Student: A glutamine on a target strand meets two helices of an 85-residue minibinder. The target is a HicB-like antitoxin domain-containing protein.

Target sequence: MQRAKKIKTTTYKFPVIIEKDEDGLFVADCPDLQGCHTQGRTIEGAITNIRDAIKLHLKILKGERQDIPIIEPVSMTSLEVSI

Starting binder: SGEEAAEKLKAKEDLTVMLTSALEKRRAMSGEARQVYREITLKVIDAKAEFNKGKLSAAEMEKTADELKKIIAAGDKRVAELMAQ

A model of the two together, with the target as the first chain:
């Protein structure tokens, strides 16, 4: 018997916004989940930390039997505007 | 073991909550109170990075989380004193 055991997981996609704030920290937000945000010393650290925050948020939503939003992220950009 | 893995997960989740809460508090403050939460933030960030190296036991992770809870409590008390002035 050579069938590999398959781990059942559900994978979700969420957009994440990362900004460097005035304190010199990278702040990451997931706008589709209320209150889902975190911080890091680096962009990579903020990505790791927001992934953890999203996982915890989803664990709580599932435990409360609430709907998890289904989002298809397309694009994010920044614009410079002079006035 | 499964119990040890669950204990490690709990400690990681505790730090995740601490970091989210510290950001909310930091954003709400200015001046010295904001700096208190910035320092707490840096300690939690560094502890999370250490957890991610995968070299700590569940007991060491729990000890670190408990120490951070005390540091956060002291910071909250300091901020309350600053805001009472």
């Amino acid at each position: 018997m050579q069938r590999a055991k398959k781990i059942k997981t559900t994978t979700y996609k969420f957009p994440v916004i990362i900004e460097k704030d005035e304190d010199g920290l990278f702040v990451a937000d997931c706008p589709d989940l209320q209150g889902c945000h975190t911080q890091g010393r680096t962009i990579e650290g903020a990505i790791t930390n927001i992934r953890d925050a999203i996982k915890l948020h989803l664990k709580i939503l599932k435990g409360e039997r609430q709907d998890i939003p289904i989002i298809e992220p397309v694009s994010m950009t920044s614009l410079e505007v002079s006035i | 073991s499964g119990e040890e893995a669950a204990e490690k997960l709990k400690a990681k989740e505790d730090l995740t909550v601490m970091l989210t809460s510290a950001l909310e508090k930091r954003r709400a403050m200015s001046g010295e109170a904001r700096q208190v939460y910035r320092e707490i933030t840096l300690k939690v960030i560094d502890a999370k990075a250490e957890f991610n190296k995968g070299k700590l036991s569940a007991a060491e992770m729990e000890k670190t989380a408990d120490e951070l809870k005390k540091i956060i409590a002291a910071g909250d008390k300091r901020v309350a004193e600053l805001m009472a002035q």

Tutor: That is target Gln39, flanked by His37 and an acidic loop. All structures and outcomes here are computed, not measured. Each round compares a mutation with the reference, the best design so far.

Student: Where does p.Thr16Arg stand against the reference?

Tutor: Far behind, by prediction. Binder Thr16, in helix 1, rests against target Asp52, Ala53 and Leu56. Arginine yields no reliable pose, perhaps because it is too long to fit against that target helix.

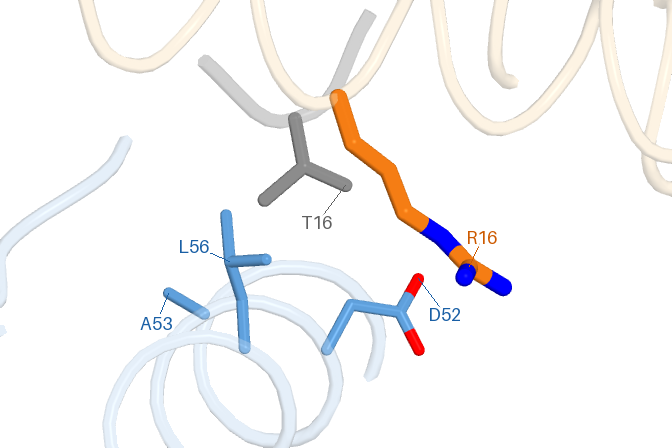
The p.Thr16Arg site, with the old side chain gray, the new one orange, and target Asp52, Ala53 and Leu56 blue. These views use one predicted model apiece and draw its polar contacts as dashes; the text goes by what most predictions agree on, which may be fewer bonds.

Student: How does p.Arg34Met alter the interaction?

Tutor: The modelled interaction is greatly diminished. Binder Arg34, in helix 2, forms salt bridges with target Glu22 and Asp23. Methionine has no charge to offer that loop, and the binder's placement becomes uncertain.

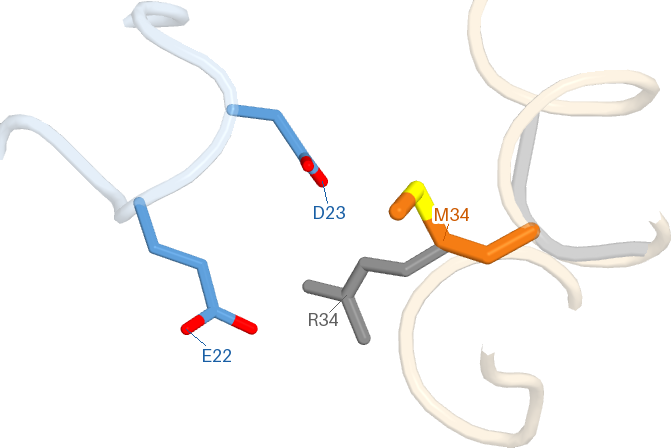
The p.Arg34Met variant laid onto the reference pose, beside target Glu22 and Asp23.

Student: Could p.Ile71Val boost binding?

Tutor: No, predicted binding stays about level. Neither side chain at this helix 3 position keeps contact with the target. The starting design remains the reference.

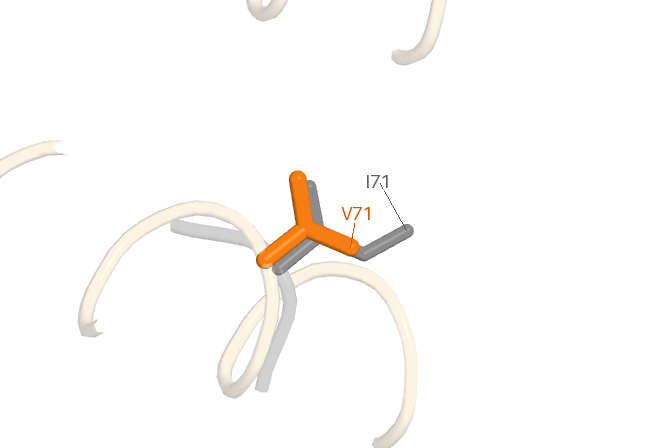
The p.Ile71Val site, with no target residue close enough to draw.

Student: Would you expect p.Asp46Pro to loosen the hold?

Tutor: Yes, the computed hold loosens sharply. Binder Asp46 pairs with target Arg41, whereas the variant has no dependable pose. Proline removes the charge and probably distorts helix 2 as well.

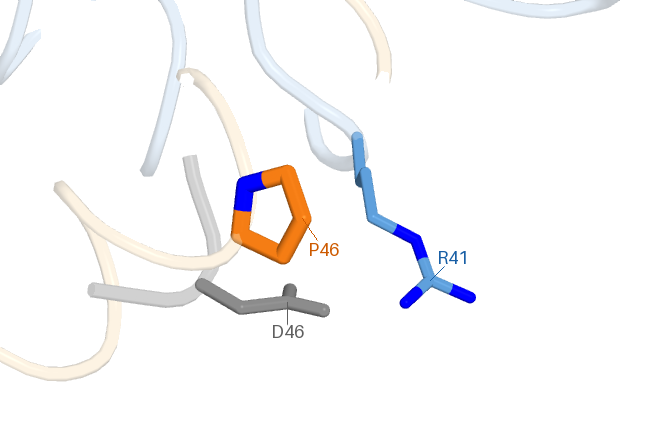
The p.Asp46Pro site with target Arg41.

Student: Is p.Lys48Arg a gain or a loss?

Tutor: A predicted loss. Both side chains bridge from helix 2 to target Asp52, but arginine replaces packing against target Asn49 with a hydrogen bond. Binder Thr16 and Leu19 lose their packing against target Asp52 and Gln39, respectively, so the larger group may disturb the nearby fit.

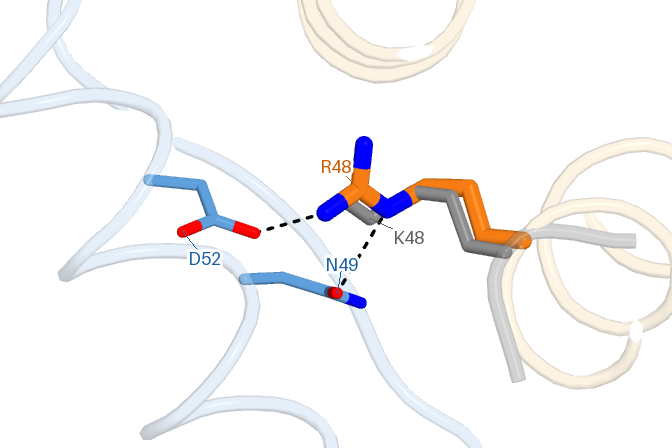
The p.Lys48Arg site with target Asn49 and Asp52.

Student: What happens to binding with p.Thr20Gly?

Tutor: Predicted binding increases, and this becomes the reference. Binder Thr20 lies against target His37 and hydrogen-bonds to its backbone. Glycine bonds to His37 through its own backbone, while binder Arg26 gains contact with target Leu25. Glycine usually destabilizes helices, but here it may let helix 1 settle closer.

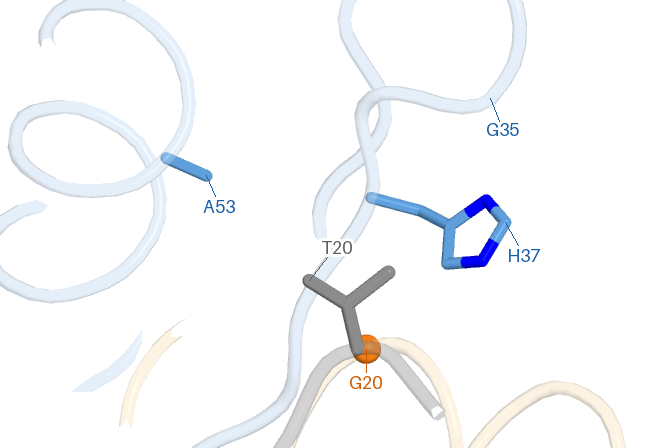
The p.Thr20Gly site with target Gly35, His37 and Ala53.

Student: Where does p.Arg26Met rank?

Tutor: Far behind the reference in predicted binding. From helix 1, binder Arg26 forms salt bridges with target Asp21 and Asp23 and a hydrogen bond with Gln39. Methionine only grazes Asp21 and Gln39, and binder Leu19 and Glu24 also lose hydrogen bonds. Length apparently cannot replace the charged tip.

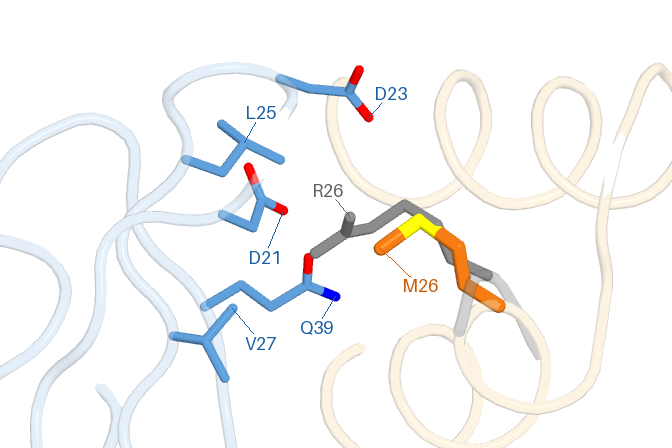
The p.Arg26Met site with target Asp21, Asp23, Leu25 and Gln39.

Student: What does p.Glu7Arg do to the interaction?

Tutor: The computed interaction is enhanced, so Arg7 joins Gly20 in the reference. Neither side chain at this helix 1 position steadily touches the target, so contacts don't explain it. A more positive binder might suit the acidic site from a distance.

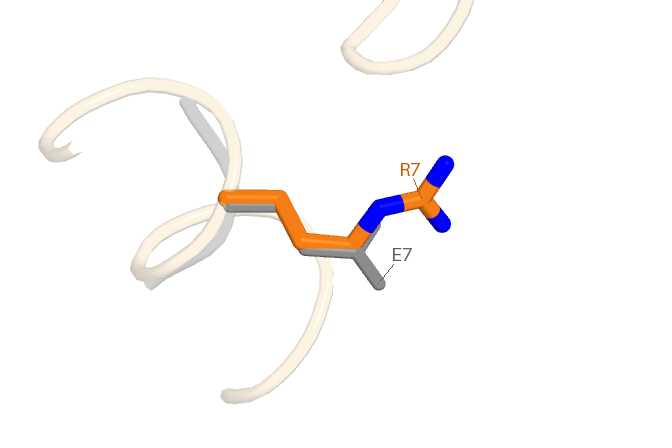
The p.Glu7Arg site, with no target residue within drawing range.

Student: Could p.Leu23Lys strengthen binding?

Tutor: No, it is expected to reduce binding severely. Binder Leu23, in helix 1, nestles among target Val27, His37, Thr38 and Gln39. Lysine gives no trustworthy pose, plausibly because burying a charge against those strands is costly.

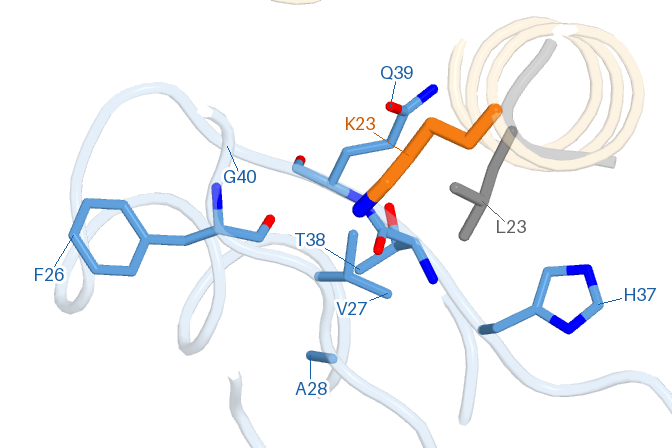
The p.Leu23Lys variant laid onto the reference pose, beside target Val27, His37, Thr38 and Gln39.

Student: Would p.Ile45Ala loosen the hold?

Tutor: Yes, drastically in the model. Binder Ile45, in helix 2, covers target Gly40 and Arg41. Alanine probably cannot reach across that surface, and no convincing complex emerges.

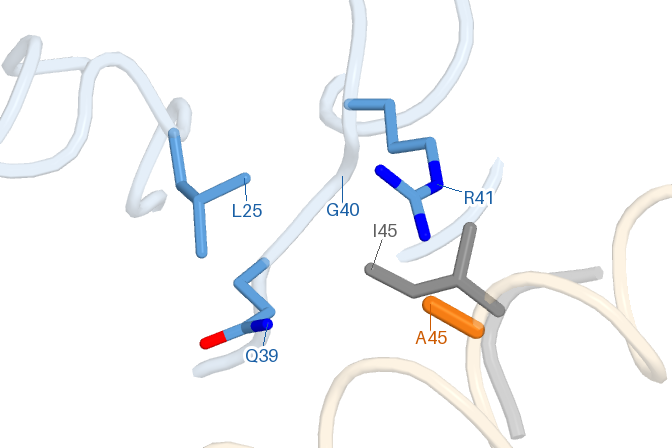
The p.Ile45Ala site with target Gln39, Gly40 and Arg41.

Student: Gain or loss for p.Gly20Ser?

Tutor: A computed loss. In the current reference, binder Gly20 only brushes target His37. Serine makes a hydrogen bond there yet, like threonine, ranks below glycine. Room seems to matter more than a side-chain bond.

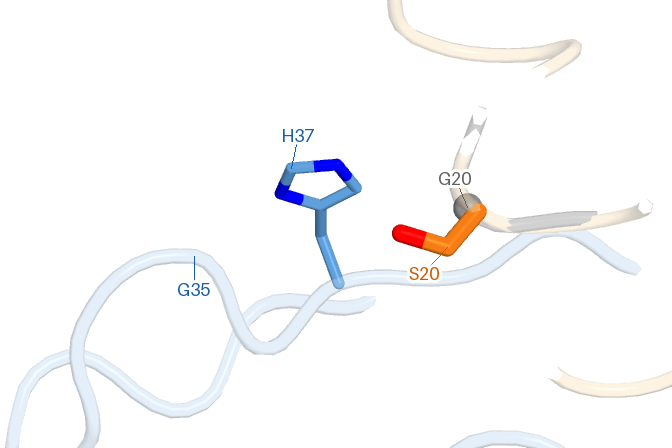
The p.Gly20Ser site with target Gly35 and His37.

Student: Suppose the mutation is p.Arg26Ala. What happens?

Tutor: Predicted binding decreases steeply. Alanine gives up arginine's contacts with target Asp21, Asp23, Leu25 and Gln39. Binder Arg38 picks up a salt bridge to target Asp23, as it does in the methionine variant, but evidently cannot compensate.

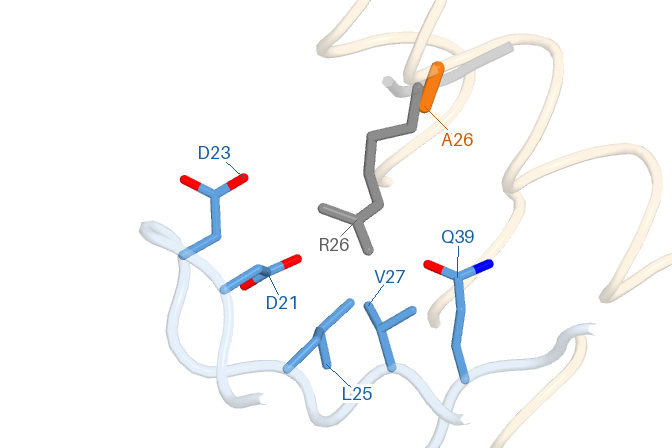
The p.Arg26Ala site with target Asp21, Asp23, Leu25 and Gln39.

Student: Where does p.Thr16Trp stand?

Tutor: Far behind the reference, as modelled. Binder Thr16 fits against target Asp52 and Ala53, while tryptophan leaves the pose unresolved. Together with the arginine result, this suggests a space too tight for large side chains.

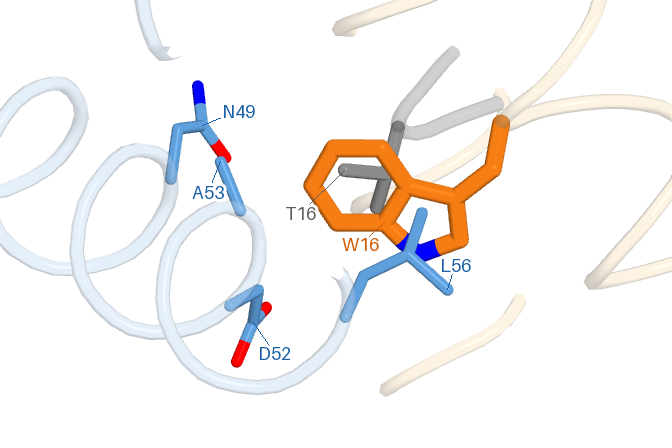
The p.Thr16Trp site with target Asn49, Asp52, Ala53 and Leu56.

Student: How does p.Ile45Ser change the interaction?

Tutor: It is predicted to be much diminished. Isoleucine's packing against target Gly40 and Arg41 gives way to glancing contact with Gln39 and Asn49, and binder Leu19 loses its backbone bond to target Gln39. As with alanine, missing nonpolar bulk is the likely cause.

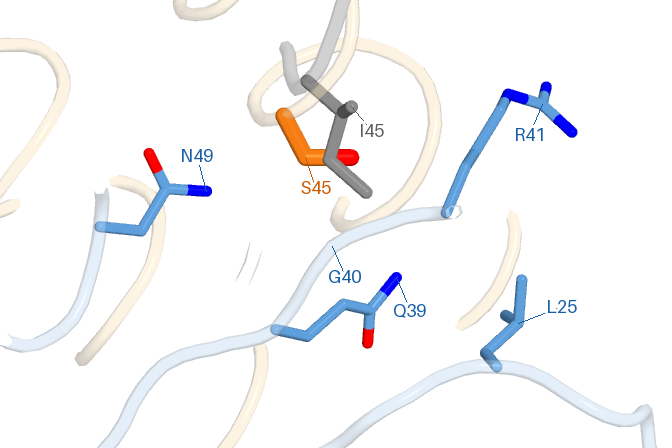
The p.Ile45Ser site with target Gln39, Gly40, Arg41 and Asn49.

Student: Could p.Arg34Ala boost binding?

Tutor: No, modelled binding falls. The salt bridges to target Glu22 and Asp23 disappear, although binder Arg38 gains one to Asp23. Both replacements of Arg34 point to a need for charge, but the contacts don't establish why alanine costs less than methionine.

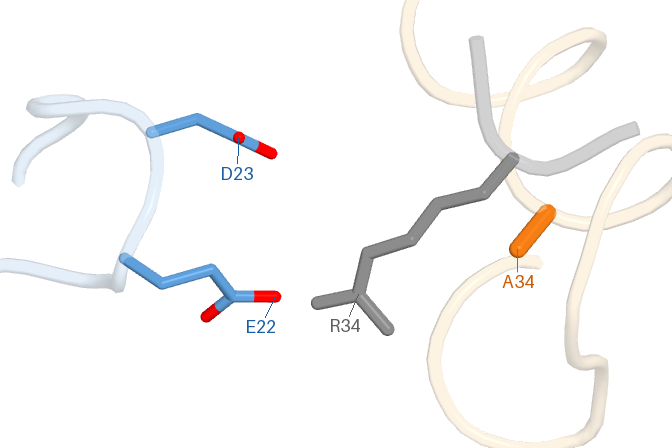
The p.Arg34Ala site with target Glu22 and Asp23.

Student: Would you expect p.Leu42Ile to loosen the hold?

Tutor: Yes, the predicted hold is far looser. Both isomers touch target Arg41, but binder Ile45 loses its packing there, as do binder Arg26 against target Leu25 and binder Arg34 against target Glu22. Binder Thr16 and Gly20 gain contacts, so branching nearer the backbone may shift how the helices sit.

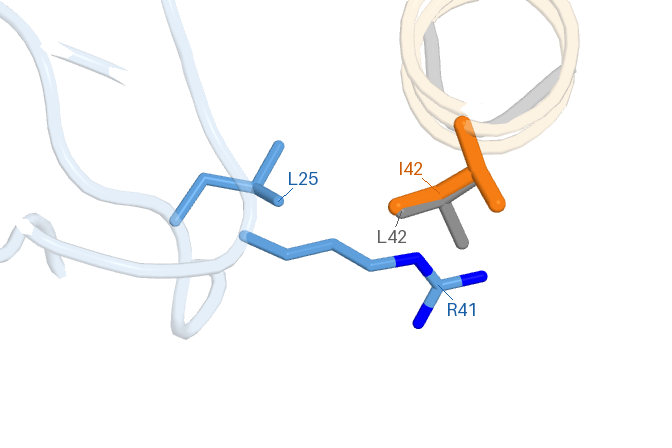
The p.Leu42Ile site with target Leu25 and Arg41.

Student: Is p.Asn52Asp a gain or a loss?

Tutor: A predicted gain, and it is carried forward. Binder Asn52, in helix 2, skims target Thr48. The new aspartate sits near the target's own Asp52, where like charges should repel, and binder Thr16, Arg26 and Lys48 each lose some packing. These contacts don't account for the improvement.

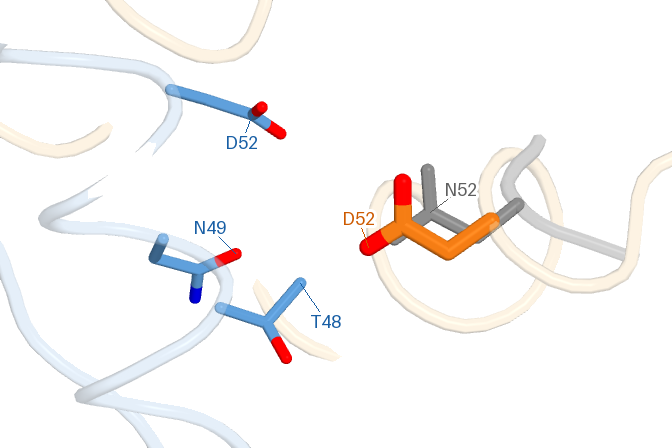
The p.Asn52Asp site with target Thr48, Asn49 and Asp52.

Student: Which design ranks best overall?

Tutor: The one with p.Glu7Arg + p.Thr20Gly + p.Asn52Asp, which is predicted to be far better than the start and has a confidently modelled interface.

Its sequence: SGEEAARKLKAKEDLTVMLGSALEKRRAMSGEARQVYREITLKVIDAKAEFDKGKLSAAEMEKTADELKKIIAAGDKRVAELMAQ

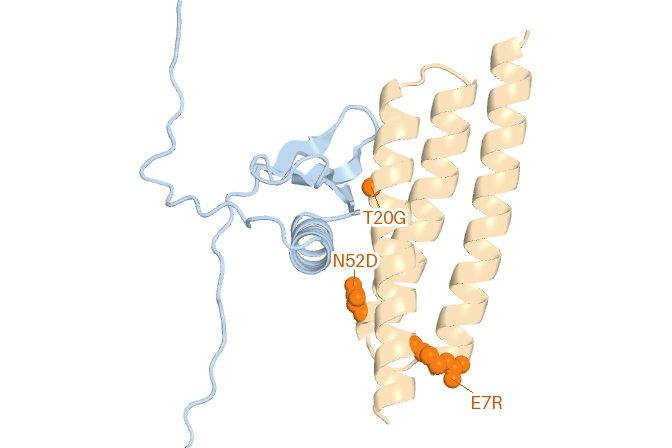
The final complex, with the target pale blue, the binder pale orange, and side chains that differ from the start as orange spheres.

Student: So what does this target want from a binder?

Tutor: The predictions favor a nonpolar centre around target Gln39: binder Leu23 against the strands, a bulky Ile45, and leucine rather than isoleucine at 42. Binder Leu19 and Thr41 hydrogen-bond to that glutamine, though neither is varied here.

Around this centre, they favor binder Arg26 and Arg34 facing the acidic loop, Asp46 opposite target Arg41, and lysine over arginine at 48. Small residues do best at binder positions 16 and 20, threonine and glycine respectively. Binder Arg7 and Asp52 are also preferred, for unclear reasons.

They argue against crowding positions 16 and 20, burying a charge at 23, shrinking 45, neutralizing 26 or 34, or putting proline at 46.